The target is uS8c, a protein of the small subunit of the chloroplast ribosome in Spirogyra maxima. The site is mostly loops and strands, with exposed hydrophobic side chains among charged ones and a small contribution from helices.

The target sequence: MSNDIISNMITSIRNAILSKTKTVDILATTTTRSIAKILLQEGFIDGLRERQENGRRLLLLTLHYERKNKSKITTSLRRISKPGLRVYSNHQEIPKVLGGIGIVILSTSKGIMVDREARHKKIGGEIICYVS

The starting antibody Fv: VH: EVQLVQSGAEVKKPGASVKVSCKASGYTFRAFVMHWVRQAPGQGLEWIGGIGVYNGRTHYRRKFQGRVTMTADTSTSTVYMELSSLRSEDTAVYYCARQLFMEGFDVWGQGTLVTVSS VL: DVQVTQSPSSLSASVGDRVTITCRSSQSLRLFKFIDALSWYLHKPGKAPQLLIYEASNRASGVPDRFSGSGSGTDFTLTISSLQPEDFATYYCMQEYEAPLTFGQGTKVEIK

Here is the predicted structure of the unmutated complex.
């Protein structure tokens, strides 16, 4: 059975948010590393470290948690393109989430990037997920 | 308890500015987009714009472009909307509302009446 | 800009009646091939609007079962299966497909 590394990553992050866990371990691959860096750069997660455990490389993501409020961390991260229902877009048709307030993460021939970068470089690709 | 509490009613003269605050509590402030919606007397609801609290990105309806500024202060969990060059047609109740993307505006502030009269 | 138009503009009804309100979009609100980006709100004078339905058919937390949403693409319906006294209000649809976000003109539901 094929593994969807991206779906596993998104599910792990969502589950950690729902359980109010401060950190989550994600299997490190070129793809998950690229997505995690985007999440960090855009401010959706507070920290990112890479570590090795028993010969496996893992990404340790620090999720946002406001101690004062003790509220659930509510970064909306939603998988779009999946095995069985692939979603693609050319650079002109990439949806502009809330006029650019939210972001769309794409897999392109030039790598994983946000919608702003894809439009600038005039590159389309597979719509992986959106974040708001 | 999730709450958005807005600043009190304002009376302004044409040409002035107003700054309405919206203080959030009971949830993770940075994780939501905050929107501003108004209702003028006898009219429907009108979206003004929104701000992504965690990144400060904004988008405004074109008719307000150049007159509205939305900001967020994460240290106080407060969003502000400032509307300048006020006109009589800006008289309205102004609401803030939070959003997780595509899941609607689930929590609204109580509204702030802004009256613009000479 | 995407426009949404509600019908009717107003209606009179009695407690216990079934009420149907429609919202029509100037273009499809289908995003990412499976999300219908439309929500419904209830608004009473002097109070903040209240979310009823999101993504066309999902009932918001705490909203009674008598409220249901249906439709896809360009045509959407809010149904109140049995009106209650607290349901006399103005109802709005809103599209979240693209900015600027836009509301319908509203449907006032009045007591007969």
């Amino acid at each position: 059975m094929s593994n969807d590394i991206i779906s596993n990553m998104i599910t792990s992050i969502r589950n950690a948010i729902l359980s109010k866990t401060k950190t989550v371990d994600i299997l490190a691959t070129t793809t998950t590393r690229s997505i995690a860096k985007i999440l960090l750069q855009e401010g959706f997660i507070d920290g990112l470290r890479e570590r090795q455990e028993n010969g496996r490389r893992l990404l340790l993501l620090t999720l946002h948690y406001e101690r004062k409020n003790k509220s659930k961390i509510t970064t909306s991260l939603r998988r779009i393109s999946k095995p069985g229902l692939r979603v693609y877009s050319n650079h002109q048709e990439i949806p502009k989430v809330l006029g650019g307030i939210g972001i769309v993460i794409l897999s392109t021939s030039k790598g994983i990037m946000v919608d702003r970068e894809a439009r600038h470089k005039k590159i389309g690709g597979e719509i992986i997920c959106y974040v708001s | 308890e999730v709450q958005l509490v807005q600043s009190g009613a304002e009376v302004k003269k044409p040409g002035a500015s107003v700054k309405v605050s919206c203080k959030a509590s009971g949830y993770t402030f940075r994780a939501f987009v905050m929107h501003w919606v108004r209702q003028a007397p006898g009219q429907g609801l009108e979206w003004i714009g929104g701000i992504g609290v965690y990144n400060g990105r904004t988008h405004y309806r074109r008719k307000f472009q150049g007159r509205v500024t939305m900001t967020a202060d994460t240290s106080t969990s407060t969003v502000y909307m400032e509307l300048s060059s006020l006109r009589s047609e800006d008289t309205a109740v102004y609401y803030c509302a939070r959003q997780l993307f595509m899941e609607g505006f689930d929590v609204w502030g109580q509204g702030t009446l802004v009256t613009v009269s000479s | 800009d995407v426009q949404v138009t509600q019908s009717p503009s107003s209606l009179s009804a009695s407690v216990g009646d079934r009420v149907t309100i429609t919202c029509r979009s100037s273009q499809s609100l289908r995003l990412f091939k499976f999300i219908d980006a439309l929500s419904w709100y209830l608004h009473k004078p002097g109070k903040a609007p209240q979310l009823l339905i999101y993504e066309a058919s999902n009932r918001a937390s705490g909203v009674p079962d008598r409220f249901s949403g249906s439709g896809s693409g360009t045509d959407f319906t809010l149904t109140i299966s049995s009106l209650q006294p607290e349901d006399f209000a103005t109802y709005y649809c809103m599209q979240e497909y693209e900015a600027p976000l836009t509301f319908g003109q509203g449907t006032k539901v009045e007591i007969k």

Numbering runs sequentially along each chain and follows no antibody scheme. Every structure and binding effect described here is a computed prediction, not a measurement.

The first candidate, heavy-chain R57G, is disfavored by the calculation relative to the start. This CDR-H2 arginine forms a salt bridge with target E42, although it also lies near the like-charged target R116. Glycine gives up that pairing and can loosen the loop, and the complex no longer has a reliable predicted arrangement.

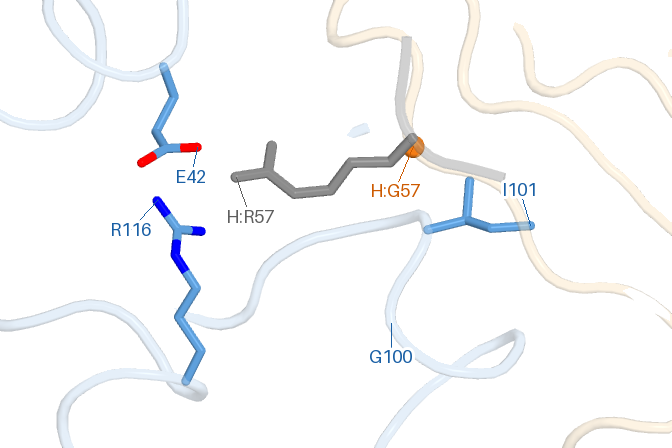
Heavy-chain R57G, with the old side chain in gray, the new residue in orange, and target E42, I101 and R116 in blue. These views use one predicted model apiece and draw its polar contacts as dashes; a bond that most other predictions lack is treated as absent in the text.

Heavy-chain V33M is strongly disfavored. The CDR-H1 valine rests against target L98 and I101, and with methionine the antibody cannot be placed with confidence. Both residues are hydrophobic, so the likely problem is shape: a long, flexible side chain replaces a compact one.

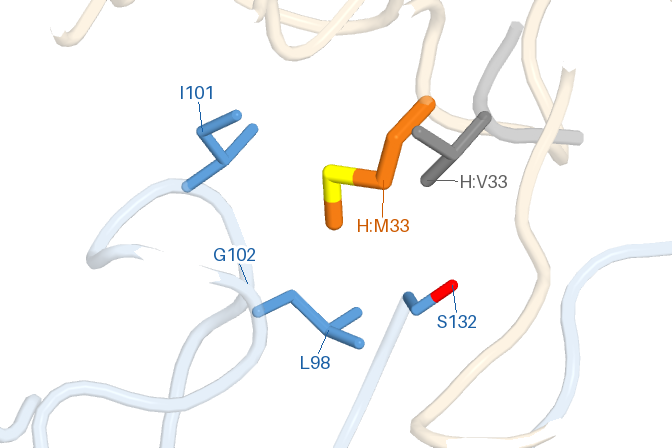
Heavy-chain V33M beside target L98, I101, G102 and S132.

Heavy-chain Q99S together with light-chain L31Y+A99D is also heavily disfavored. Beforehand, heavy-chain Q99 meets target L98, light-chain L31 meets target P95, and light-chain A99 grazes target L98 and G99. The new geometry is uncertain. Lost packing, added bulk or a charge beside a leucine could each hurt, and their effects cannot be separated.

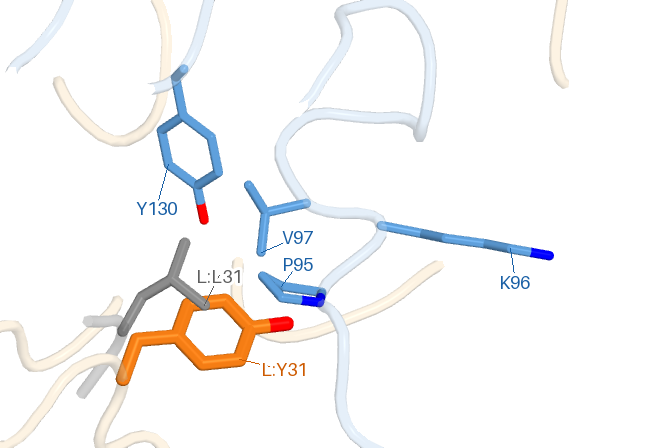
Light-chain L31Y with target P95, K96, V97 and Y130.

With heavy-chain I51W, the calculation is essentially indifferent, and the start remains the working design. Isoleucine and tryptophan alike only brush target I101 from this CDR-H2 position, so the larger ring appears to add little. A hydrogen bond from the heavy-chain Y27 backbone to target N69 disappears without evident cost.

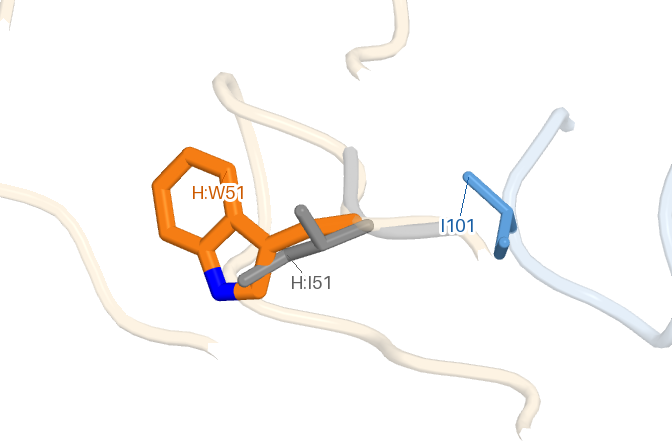
Heavy-chain I51W near target I101.

Light-chain F32P is disfavored by a wide margin. The CDR-L1 phenylalanine lies among target I80, P95 and I127, a nonpolar patch well suited to an aromatic ring. Proline offers much less surface and constrains the backbone, either of which might explain why no dependable model of the complex emerges.

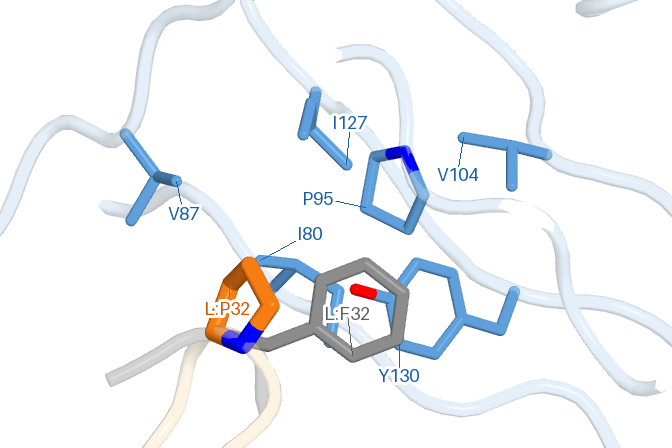
Light-chain F32P among target I80, P95, V104 and I127.

Heavy-chain G50F comes out strongly disfavored. The glycine, at the beginning of CDR-H2, makes only glancing contact with target I101, and phenylalanine leaves the binding arrangement unresolved. Little contact need not mean free space, and there is probably no room here for a ring.

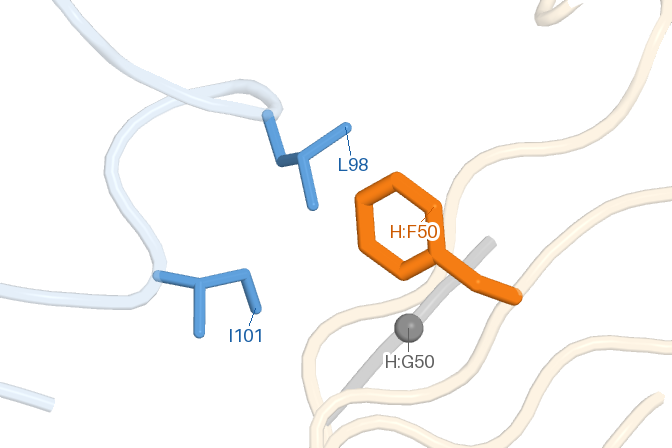
Heavy-chain G50F next to target L98 and I101.

Heavy-chain R30T is favored by the calculation and becomes the working design. The CDR-H1 arginine pairs with target D46 and leans on target H64. Threonine instead hydrogen-bonds to the backbone of target K72 and T74 and sits against target I73. In CDR-H3, heavy-chain F101 gains target S76 and L77, and heavy-chain M102 gains target Y130, while heavy-chain Y27 and A31 lose their contacts with target N69 and T74. The short polar side chain seems to permit a different seating that is worth more than the salt bridge.

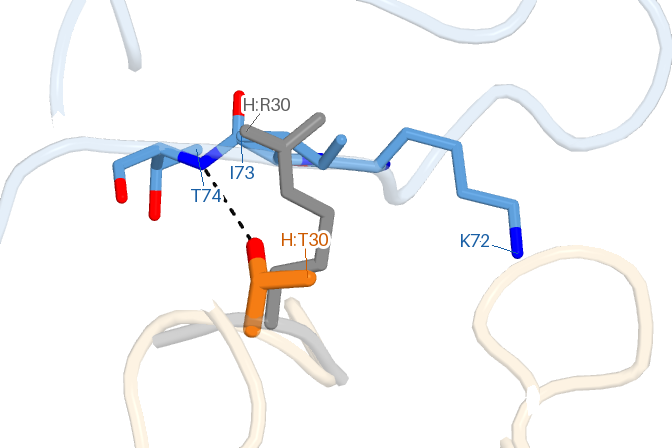
Heavy-chain R30T with target K72, I73 and T74, the earlier binder superimposed on the new pose.

On that background, heavy-chain T28N+Y54W+L100E is sharply disfavored. In the working design, heavy-chain T28 touches target T74 and heavy-chain L100 skims target S76. Heavy-chain Y54 lies against target G43, F44 and I73, hydrogen-bonding to the backbone of the first two. The candidate yields no trustworthy placement. The bulkier tryptophan or an unpaired glutamate could be responsible, but none of the three substitutions is tested alone.

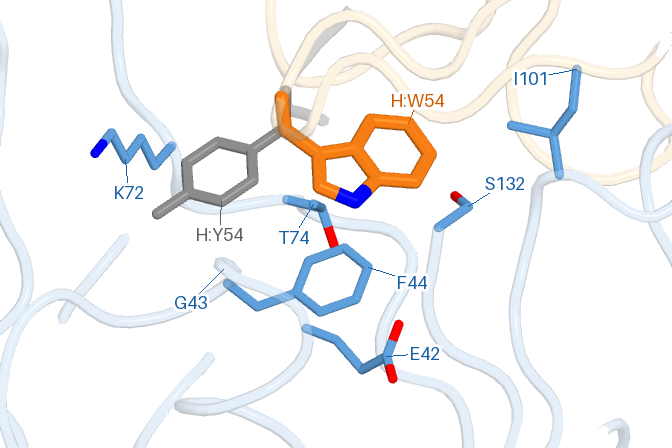
Heavy-chain Y54W with target E42, G43, F44 and nearby residues.

The next candidate, heavy-chain G52F, is strongly disfavored. Like heavy-chain G50, this glycine is only just in reach of target I101, and again the phenylalanine variant cannot be modelled reliably. The ring may crowd the interface or distort CDR-H2.

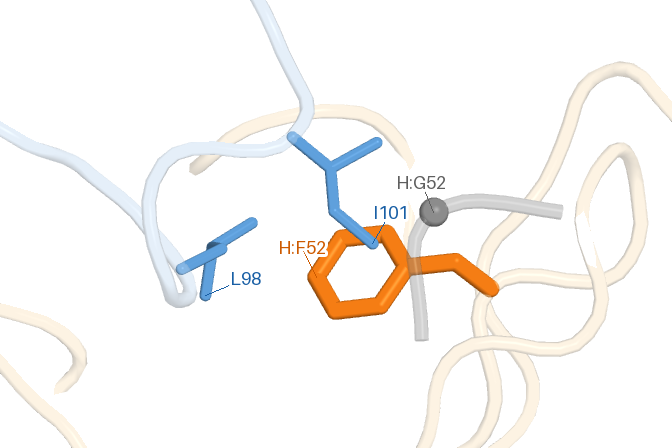
Heavy-chain G52F beside target L98 and I101.

Heavy-chain Y54V is favored and is carried forward. Valine keeps the contact with target F44 but gives up the tyrosine's hydrogen bonds and its packing against target G43 and I73. Its neighbors take up new contacts: heavy-chain N55 meets target G43 and hydrogen-bonds to the target E42 backbone, and heavy-chain R57 now lies against target E42. A smaller hydrophobic residue plausibly lets the rest of CDR-H2 settle closer.

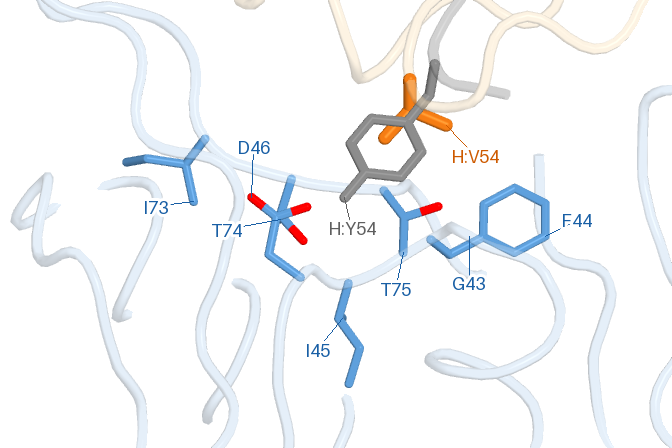
Heavy-chain Y54V with target G43, F44, I73 and their neighbors.

Heavy-chain Y27S+V54L+F101E is favored in turn, and all three substitutions enter the working design. Leucine retains target F44 and extends to target H64. In CDR-H3, the phenylalanine's spread over target S76, L77, R78 and Y130 gives way to a glutamate that hydrogen-bonds to target S76 and lies along target R78. The opposite charges may help, though no salt bridge is modelled. Heavy-chain position 27 has no persistent target contact either way. Heavy-chain N55 moves its hydrogen bond to the target I101 backbone and leaves target G43, and heavy-chain A31 loses a backbone hydrogen bond to target S76. This candidate alone cannot apportion the gain.

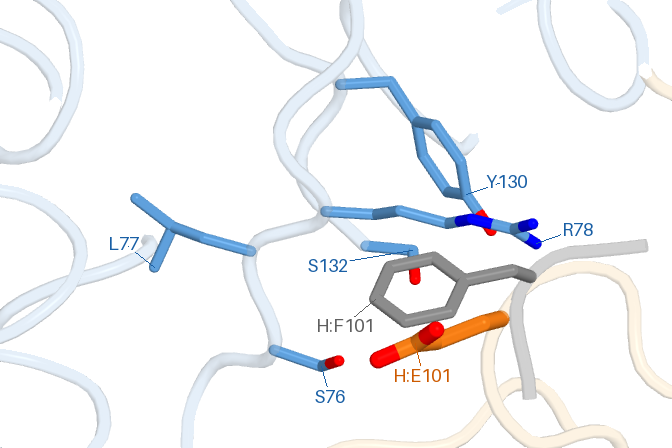
Heavy-chain F101E with target S76, L77, R78 and Y130.

Heavy-chain S27Y, which reverses one of those three, is strongly disfavored. Serine therefore matters in this background, yet neither residue holds a stable contact with the target, so direct contacts do not explain the result. With tyrosine, heavy-chain H35 loses target L98 and heavy-chain N55 loses its hydrogen bond to target I101, which suggests an indirect effect through the shape or seating of CDR-H1.

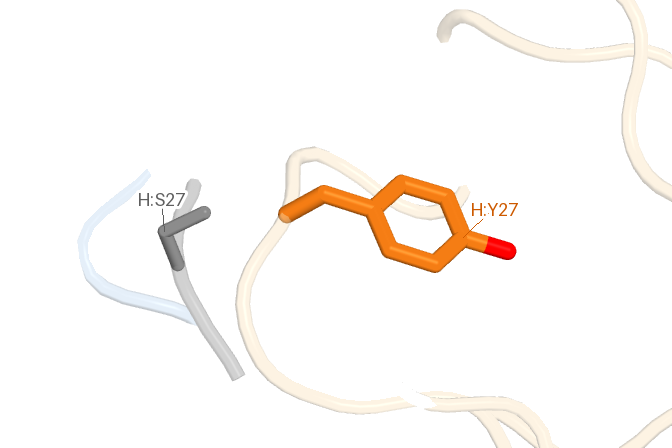
Heavy-chain S27Y, the earlier binder superimposed on the new pose, with no target residue near enough to draw.

For heavy-chain R57Q, the calculation is strongly unfavorable. Arginine bridges to target E42 and rests on target I101, whereas glutamine only grazes target I101 and R116. The same heavy-chain H35 and N55 contacts drop out, and light-chain A99 slips from target L98 to G99. Together with the glycine result, this suggests that the arginine's charge and reach outweigh any repulsion from target R116.

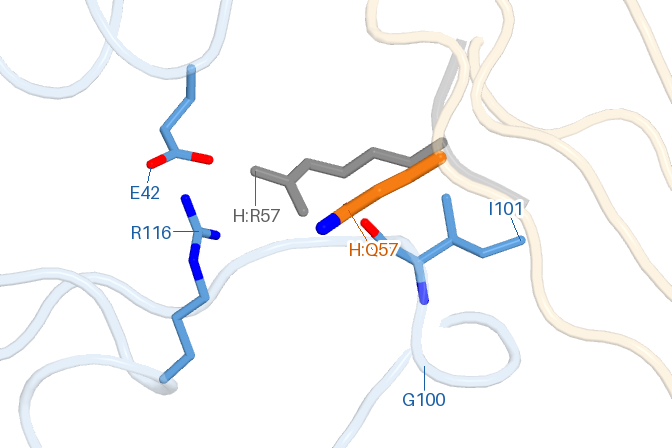
Heavy-chain R57Q with target E42, G100, I101 and R116.

Heavy-chain H59V is disfavored. The CDR-H2 histidine lies against target G99 and I101 and hydrogen-bonds to the target G99 backbone, while valine keeps only the isoleucine contact. Heavy-chain T74 and S75 gain contacts with target N69 and K68, but heavy-chain H35 and light-chain A99 lose target L98, and light-chain F32 loses target V104. Valine's side chain cannot form the hydrogen bond, which is a likely part of the cost.

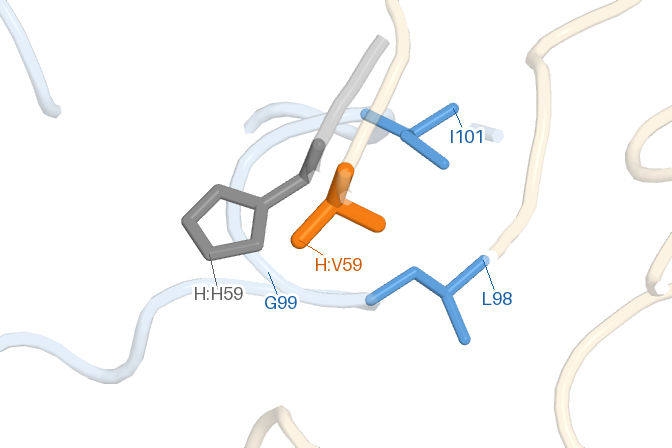
Heavy-chain H59V beside target L98, G99 and I101.

Combining heavy-chain H59V+M102I with light-chain A99S is likewise disfavored. Here valine touches both target G99 and I101, still without the hydrogen bond. Heavy-chain I102 keeps the methionine's contact with target Y130, adds a backbone hydrogen bond to it and reaches target V97, and the heavy-chain L100 backbone bonds to target S132. However, light-chain position 99 shifts from target L98 to G99, and heavy-chain H35 and light-chain L101 also let go of that leucine. The CDR-H3 gains apparently cannot offset the losses around this target loop.

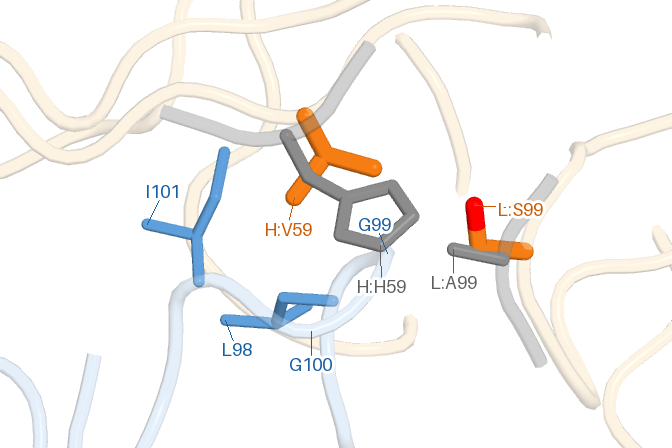
Heavy-chain H59V and light-chain A99S with target L98, G99, G100 and I101.

Heavy-chain L54A is disfavored, so the leucine stays. Alanine still touches target F44 but no longer reaches target H64. Although valine is preferred to tyrosine here, smaller is not always better, and the position seems to need enough aliphatic surface to fill the space.

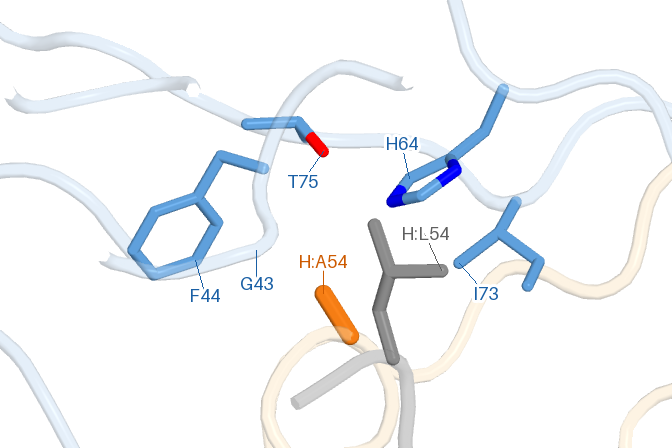
Heavy-chain L54A with target G43, F44, H64 and I73.

The best design overall carries heavy-chain Y27S+R30T+Y54L+F101E with the light chain unchanged, and the calculation strongly favors it over the start.

Its sequence: VH: EVQLVQSGAEVKKPGASVKVSCKASGSTFTAFVMHWVRQAPGQGLEWIGGIGVLNGRTHYRRKFQGRVTMTADTSTSTVYMELSSLRSEDTAVYYCARQLEMEGFDVWGQGTLVTVSS VL: DVQVTQSPSSLSASVGDRVTITCRSSQSLRLFKFIDALSWYLHKPGKAPQLLIYEASNRASGVPDRFSGSGSGTDFTLTISSLQPEDFATYYCMQEYEAPLTFGQGTKVEIK

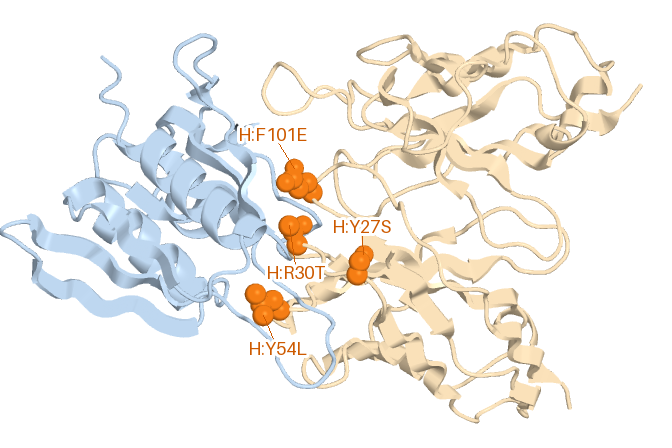
The whole final complex, with the target in pale blue, the binder in pale orange and the side chains that differ from the start as orange spheres.

The predictions favor a binder that closely surrounds the target loop bearing L98, G99 and I101. Heavy-chain V33 and H35 and light-chain A99 and L101 cover the leucine, while heavy-chain H59 supplies a hydrogen bond to the loop's backbone. Alongside, they favor arginine at heavy-chain 57 for target E42 and a medium-sized aliphatic residue at heavy-chain 54 for target F44. The nonpolar patch around target I80 and P95 takes the aromatic light-chain F32, flanked by light-chain L31 and F34. Target R78 pairs with light-chain E55 and accommodates heavy-chain E101, though that glutamate's own contribution is not isolated. In CDR-H1, small polar residues are preferred at heavy-chain 27 and 30, perhaps for how they seat the loop, since neither has a steady target contact in the final model.

The predictions argue against phenylalanine in place of heavy-chain G50 or G52, methionine at heavy-chain 33, proline at light-chain 32 and a return to tyrosine at heavy-chain 27. They also disfavor removing the charge at heavy-chain 57, losing the hydrogen bond at heavy-chain 59, or trimming heavy-chain 54 down to alanine.